A methionine on a helix of the target, a DUF305 domain-containing protein from Phreatobacter oligotrophus, lay among the nonpolar side chains of the starting binder. Other methionines, a proline and an alanine extended this greasy strip, with charged residues toward either end. The binder was a helical minibinder of 94 residues.

Target sequence: MSETHRGLIEAMAKMQPAMMQGMMARDPDVAWICAMIPHHRGAIDMARAALRGASDAESRKMAEDTIKMQEEEIAKLEAWVSRYAARENRTGSTPRP

Starting binder sequence: SDEEPLRLVQEYLGAMNAAGVAALLSGRAAAYRKFIERLKEMLRELEERAKTADPDERRIVELLMEVARAFLGVARQGLEQAKEREAEERQRRQ

Here is the predicted structure of the unmutated complex.
């Protein structure tokens, strides 16, 4: 298998435990957001795997755009988590993973 | 050969995901204990396989061991959360 195929498999495999951890949260808002962060990181890892092996210019551009878009989405998701944790601290509650 | 590494990923990652889904859907401590025991069994099998693996196969075995260890940490956390829920349930039934 190529290095790109190997990188895709590795990214897919490595994101699974962290996504499960997010899904264990009792609050459904926390569950989907905390599952989506590792999902997006995995997508970035896949796009990086593509850039190591792919030669088609359009394919490479799509990978570069994917990295940029997913980084922006992760920042929004993480900001939400930070605001949620701050709200729970004021009310005496702590979010569960 | 490329076929054997792919078969290892399909077999072991598939089994980890299936056991993890079963634990998530159940939510019971017993299901998380089963998941933990299955993960430990898979780690022992992968450790034994690593002894005779060629370089390409070893890379895949090491990936699967890394993933299984990560699942084990998550499963132990799930077990503790399930124990807490079950204790709360017993308390509410008094």

All structures and changes in binding described here were computed, and none was confirmed by measurement.

At the start, binder Leu24, Phe35, Phe71 and Val74 surrounded that methionine, target Met20. The binder's third helix ran along the site from target Glu3 to Arg26, while its first helix reached target Met1 and Ile9.

## Variant 1

In simulations of the complex, the Pro5Leu + Gln81Met variant was predicted to bind more favorably than the starting design. In the binder's third helix, Gln81 had only grazed target Met24 and Arg96, whereas Met81 packed against Met24, plausibly a better nonpolar match. In the first helix, Pro5 had brushed target Met1, and Leu5 made no steady contact, though leucine generally suits helices better. Neither mutation was tested alone, and both were carried forward.

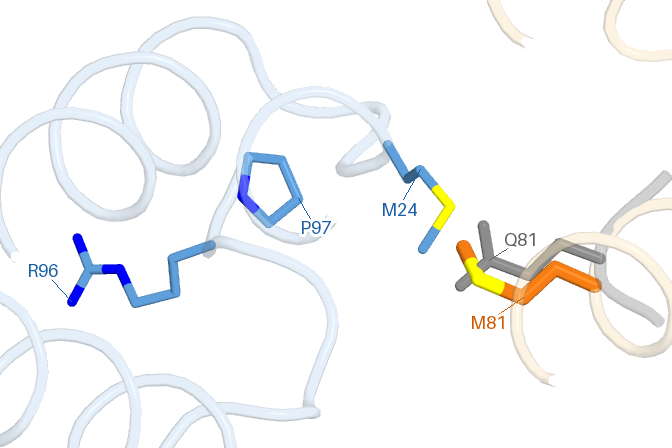
Gln81Met near target Met24, Arg96 and Pro97, with the old side chain gray, the new one orange and target residues blue. Only one of the repeated predictions is pictured each time, with dashes for its possible hydrogen bonds; the discussion ignores those that don't recur across predictions.

## Variant 2

With Leu6Lys + Leu63Phe, predicted affinity fell far below that of the best design so far. Binder Leu6 had packed against target Met1, which the charged lysine hardly reached. Phe63 kept the leucine's contacts with target Glu10, Ala13 and Lys14. Elsewhere, binder Val9 lost target Ile9, and binder Leu13 lost target Met12 and Gln16, suggesting that one or both mutations had loosened the first helix. The pair was dropped.

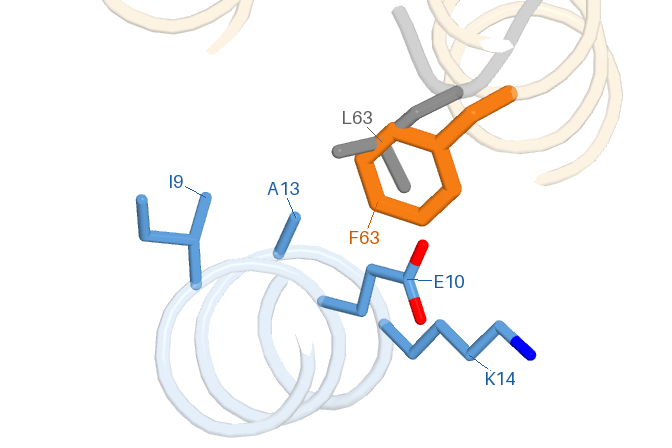
Leu63Phe beside target Ile9, Glu10, Ala13 and Lys14.

## Variant 3

Introducing Phe71Trp + Gln77Trp gave much looser predicted binding. Binder Phe71 had rested on target Gln16, Pro17 and Met20, while Gln77 had hydrogen-bonded to target Gln21 and packed against Met24. The variant could not be placed reliably on the target, so its contacts were unknown. Bulky tryptophans may have crowded the third helix's binding face, and neither was kept.

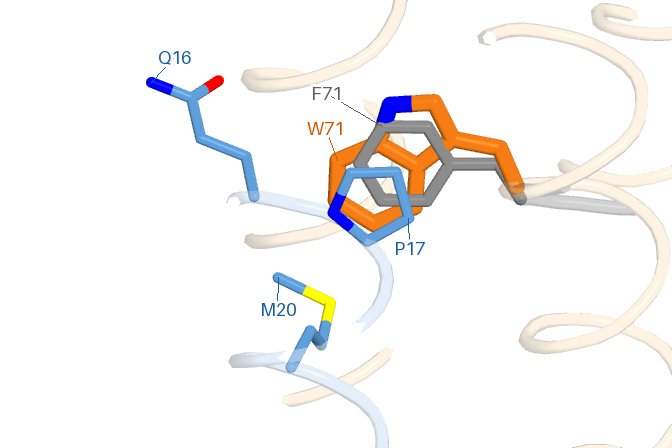
Phe71Trp with target Gln16, Pro17 and Met20.

## Variant 4

For Phe71Tyr, the computed verdict on binding was essentially no change. The tyrosine lay against target Gln16, Pro17 and Met20, just as the phenylalanine had. The shared ring apparently did the packing, and the hydroxyl brought no evident benefit. Phe71 stayed.

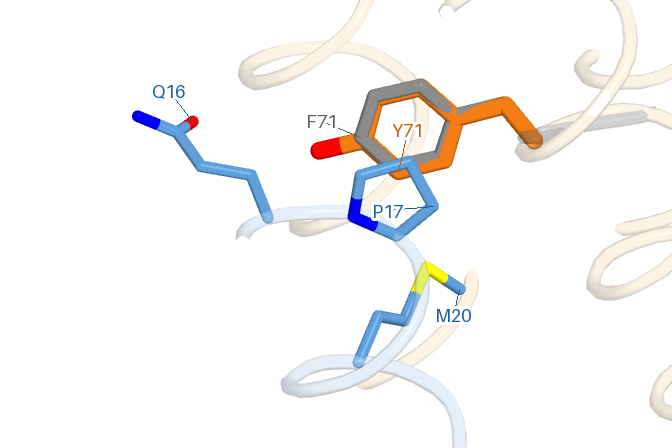
Phe71Tyr with target Gln16, Pro17 and Met20.

## Variant 5

Thr52Val was predicted to be about neutral for binding. Neither side chain made steady contact with the target from this position in the binder's second helix. Exchanging a hydroxyl for a methyl group away from the interface seemed to matter little, and Thr52 was retained.

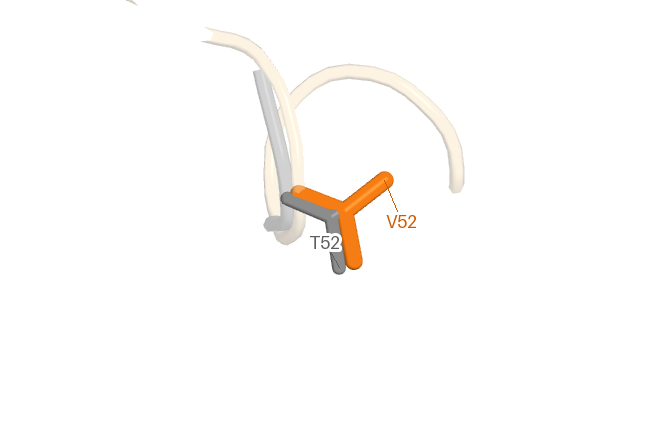
Thr52Val, with no target residue close enough to be drawn.

## Variant 6

After Val9Arg + Glu66Tyr, the binder showed a large loss in predicted affinity. Binder Val9 had packed against target Ile9, and Glu66 had formed a salt bridge with target Lys14. No trustworthy arrangement of the new complex emerged. A long, charged side chain at a nonpolar contact and the removal of a charge partner were both plausible causes. The pair was discarded.

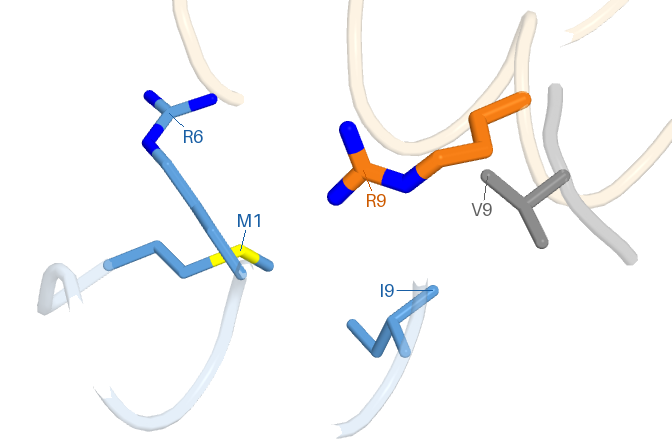
Val9Arg near target Met1, Arg6 and Ile9.

## Variant 7

In simulations, the Glu66Lys + Gly78Arg variant was predicted to bind far less favorably than the best design so far, and its position on the target was uncertain. Lysine at binder position 66 could have turned attraction to target Lys14 into repulsion. Binder Gly78 had just touched target Met24, where an arginine might have lacked room. The effects could not be separated, and neither mutation was kept.

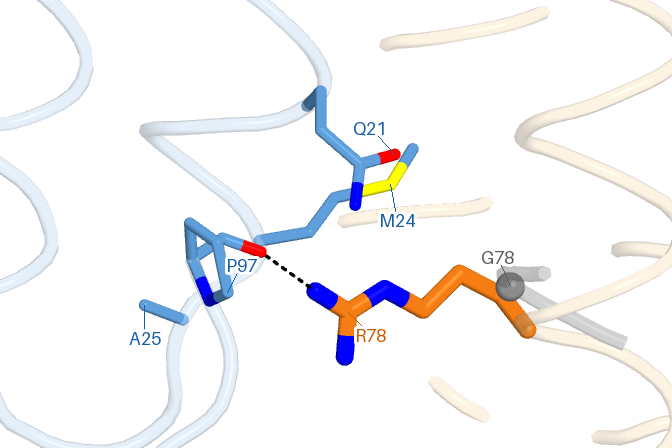
Gly78Arg near target Gln21, Met24, Ala25 and Pro97.

## Variant 8

With Gly20Ala + Val74Ile, predicted affinity fell. Binder Ala20 packed against target Met20, which the glycine had only skimmed, and Ile74 kept the valine's contacts with target Pro17, Met20, Gln21 and Met24. However, binder Leu13 lost target Gln16, and binder Tyr32 lost target Met24. Extra bulk in an already snug region may have shifted the neighbors, and the pair was set aside.

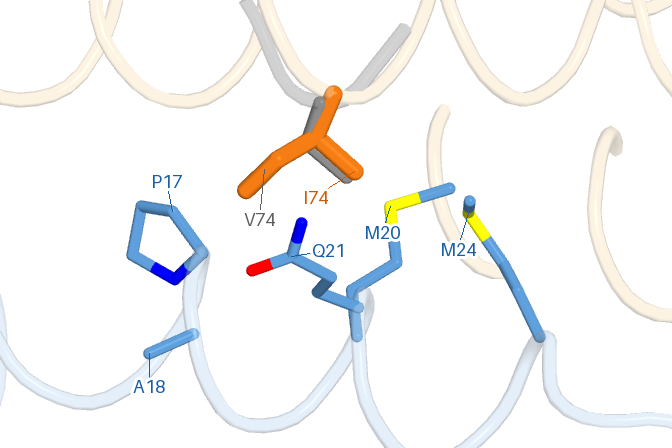
Val74Ile among target Pro17, Ala18, Met20, Gln21 and Met24.

## Variant 9

Introducing Phe35Ala + Phe71Leu led to much looser modelled binding, with no dependable placement of the binder. Both phenylalanines had packed against target Met20, Phe35 from the second helix and Phe71 from the third. Aromatic rings pair well with methionine's polarizable sulfur, so removing both probably left it poorly enclosed and may also have weakened the binder's core. Both rings were retained.

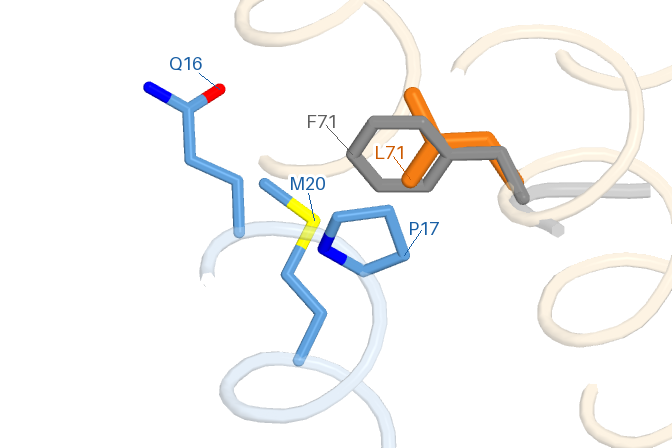
Phe71Leu with target Gln16, Pro17 and Met20.

## Variant 10

For Val21Met + Leu79Val, the computed verdict was improved binding. Neither binder position, in the first and third helices respectively, touched the target steadily before or after. Binder Arg85, however, gained a hydrogen bond to the backbone of target Met24. Repacking within the binder may have adjusted how the third helix sat, although neither mutation could be credited alone. Both joined the best design so far.

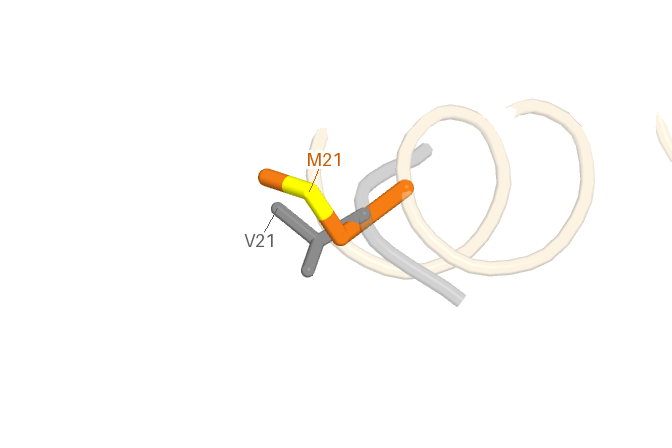
Val21Met, with no target residue near enough to appear.

## Variant 11

Arg59Glu + Phe71Tyr came out roughly neutral for predicted binding. Binder Arg59 had formed salt bridges with target Glu3 and Glu10 while lying against the like-charged target Arg6. Glu59 gave up those bridges and paired with Arg6 instead, and Tyr71 kept the ring's usual contacts. This mixed-charge patch seemed able to partner either sign. Neither mutation was adopted.

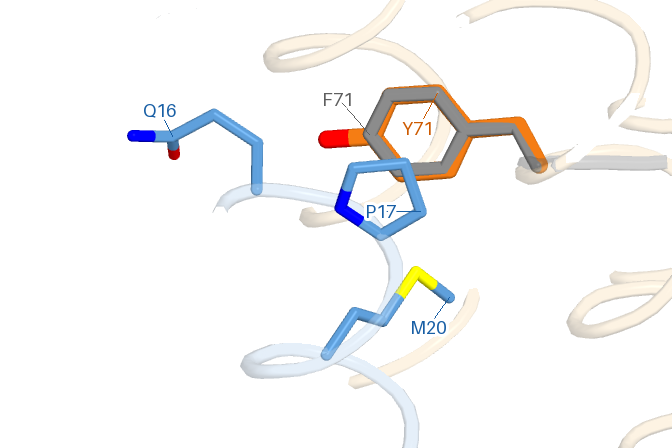
Phe71Tyr beside target Gln16, Pro17 and Met20.

## Variant 12

After Met42Leu + Phe71Tyr, predicted affinity was about level with the best design so far. Binder position 42, in the second helix, had no steady target contact with either nonpolar side chain. Tyr71 again covered target Gln16, Pro17 and Met20, consistent with its behavior alone. The design was left unchanged.

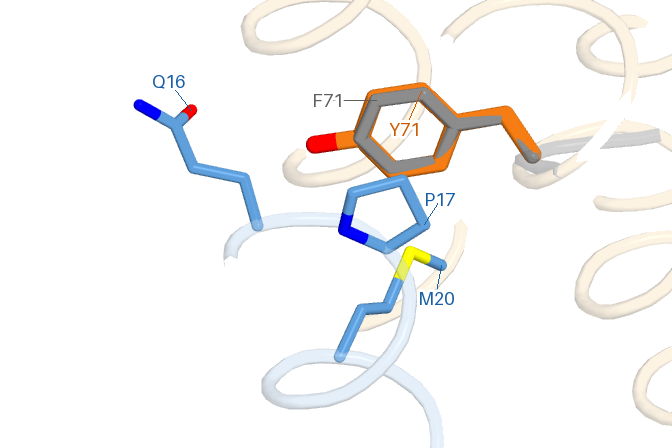
Phe71Tyr next to target Gln16, Pro17 and Met20.

## Variant 13

In simulations, the Phe35Trp variant was predicted to bind less favorably than the best design so far. The tryptophan still packed against target Met20, but binder Val74 lost its contact with that methionine, and the hydrogen bond from binder Arg85 to target Met24 disappeared. The larger ring may have nudged the third helix out of position. Phe35 was kept.

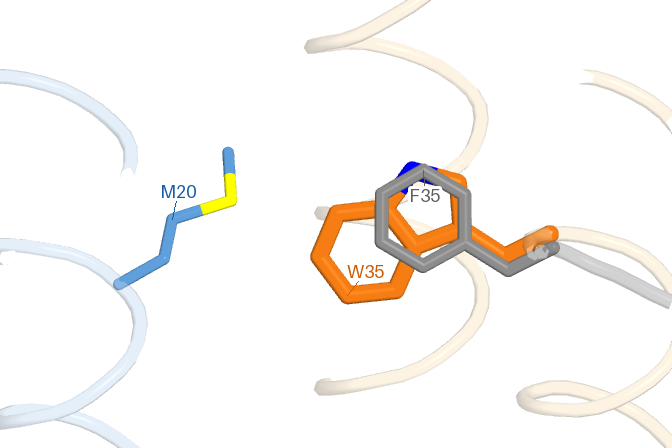
Phe35Trp beside target Met20.

## Variant 14

With Asp56Glu, predicted affinity stayed about where it was. Binder Asp56, near the start of the third helix, formed a salt bridge with target Arg6, and the longer glutamate did the same. This peripheral pairing appeared to tolerate either length, and Asp56 remained.

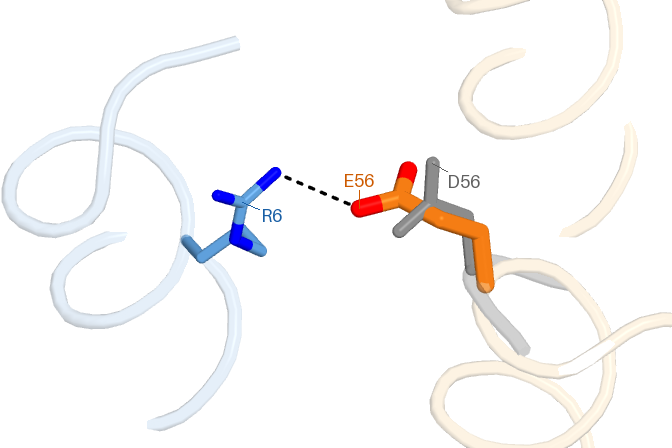
Asp56Glu beside target Arg6.

## Variant 15

Introducing Leu25Ala gave tighter predicted binding. Neither leucine nor alanine made steady target contact from this position in the binder's first helix, so the contacts did not explain the gain. A small, helix-favoring residue might have helped neighboring binder Leu24 settle against the target's methionines. Ala25 was carried forward.

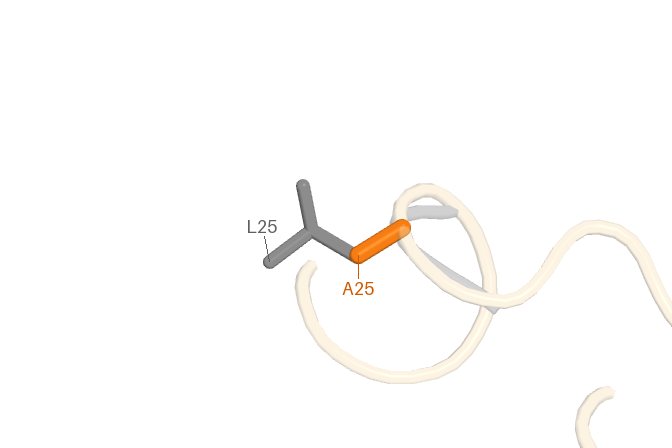
Leu25Ala, with no target residue within drawing range.

## Variant 16

For Asn17Tyr + Glu66Asp, the computed verdict was impaired binding. Binder Asn17 had hydrogen-bonded to target Gln16, which the tyrosine merely grazed. Asp66 kept the negative charge but lost the salt bridge to target Lys14, probably because it was too short. Either loss could have accounted for the result, and both mutations were dropped.

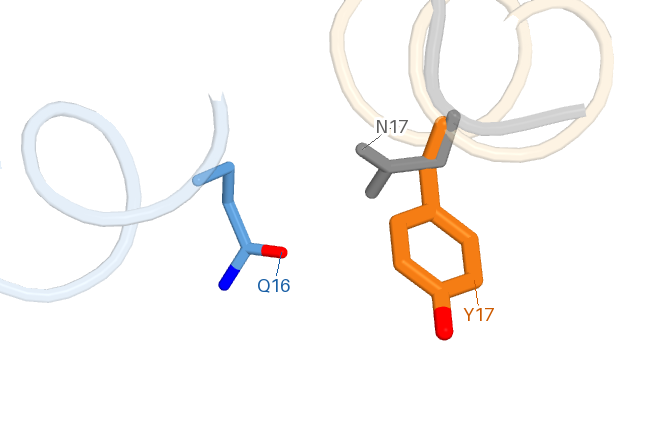
Asn17Tyr beside target Gln16.

## Variant 17

Leu13Phe was predicted to destabilize binding. Binder Leu13 had packed against target Ala13, and the phenylalanine reached target Met12 and Gln16 as well. The wider contact did not explain the loss, though a rigid ring may have fitted less comfortably between the helices. Leu13 stayed.

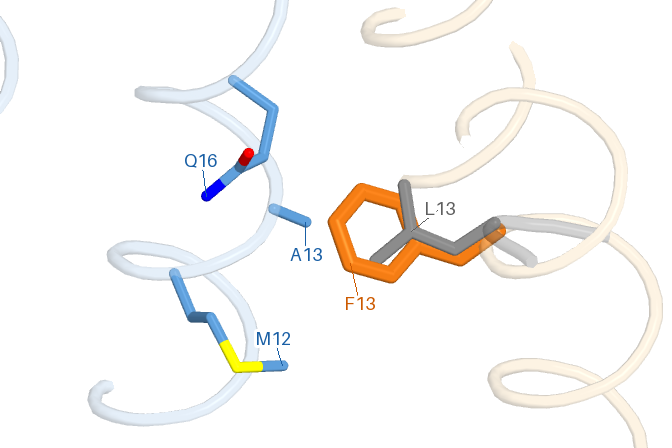
Leu13Phe with target Met12, Ala13 and Gln16.

## Variant 18

After Leu5Trp + Phe35Tyr, the binder showed a loss in predicted affinity. Binder Leu5 by then packed against target Met1, and tryptophan extended this to target Arg6, Ile9 and Glu10. Tyr35 still met target Met20. Binder Asp2 gained a salt bridge with target Arg6, and binder Arg59 no longer had its charge close to that arginine, but binder Leu63 lost target Ala13. These mostly promising changes left the loss unexplained, although a poorly accommodated hydroxyl at position 35 was one possibility. The pair was not kept.

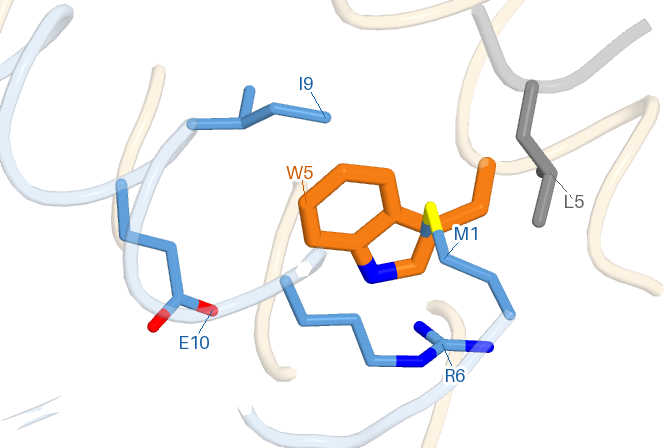
Leu5Trp near target Met1, Arg6, Ile9 and Glu10.

## The final design

The best design overall was variant 15, carrying Pro5Leu + Val21Met + Leu25Ala + Leu79Val + Gln81Met. It was predicted to bind far better than the starting design, with a confidently modelled interface.

Final binder sequence: SDEELLRLVQEYLGAMNAAGMAALASGRAAAYRKFIERLKEMLRELEERAKTADPDERRIVELLMEVARAFLGVARQGVEMAKEREAEERQRRQ

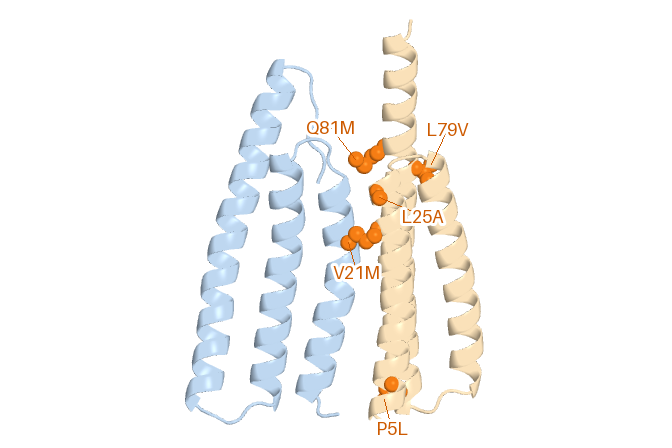
The final complex, with the target pale blue, the binder pale orange and side chains that differ from the start as orange spheres.

## What the target wants

The predictions favored a close nonpolar fit along target Pro17, Met20 and Met24, supplied by binder Leu24, Phe35, Val67, Ala70, Phe71, Val74 and Met81. Position 35 did best as phenylalanine, while position 71 accepted phenylalanine or tyrosine. Toward target Met1, Ile9 and Ala13, the favored design used aliphatic residues at binder positions 5, 6, 9, 13 and 63.

Around this strip, the predictions favored polar partners with suitable reach: binder Glu66 for target Lys14, Asn17 for Gln16, Gln77 for Gln21, and Arg85 for the backbone of Met24. Binder Glu88 also paired with target Arg26. Near target Arg6, either acid served at binder position 56, and either charge was tolerated at 59.

The predictions disfavored variants that put tryptophan in the interface, charged the first helix's nonpolar contacts, removed both rings around target Met20 or replaced binder Glu66, although most of that evidence came from paired mutations. Added contact from a larger side chain was no guarantee of better computed binding. Some of the predicted gains came from binder positions 21 and 79 together, and from 25, none of which touched the target steadily, so the residues behind the binding face also deserved attention.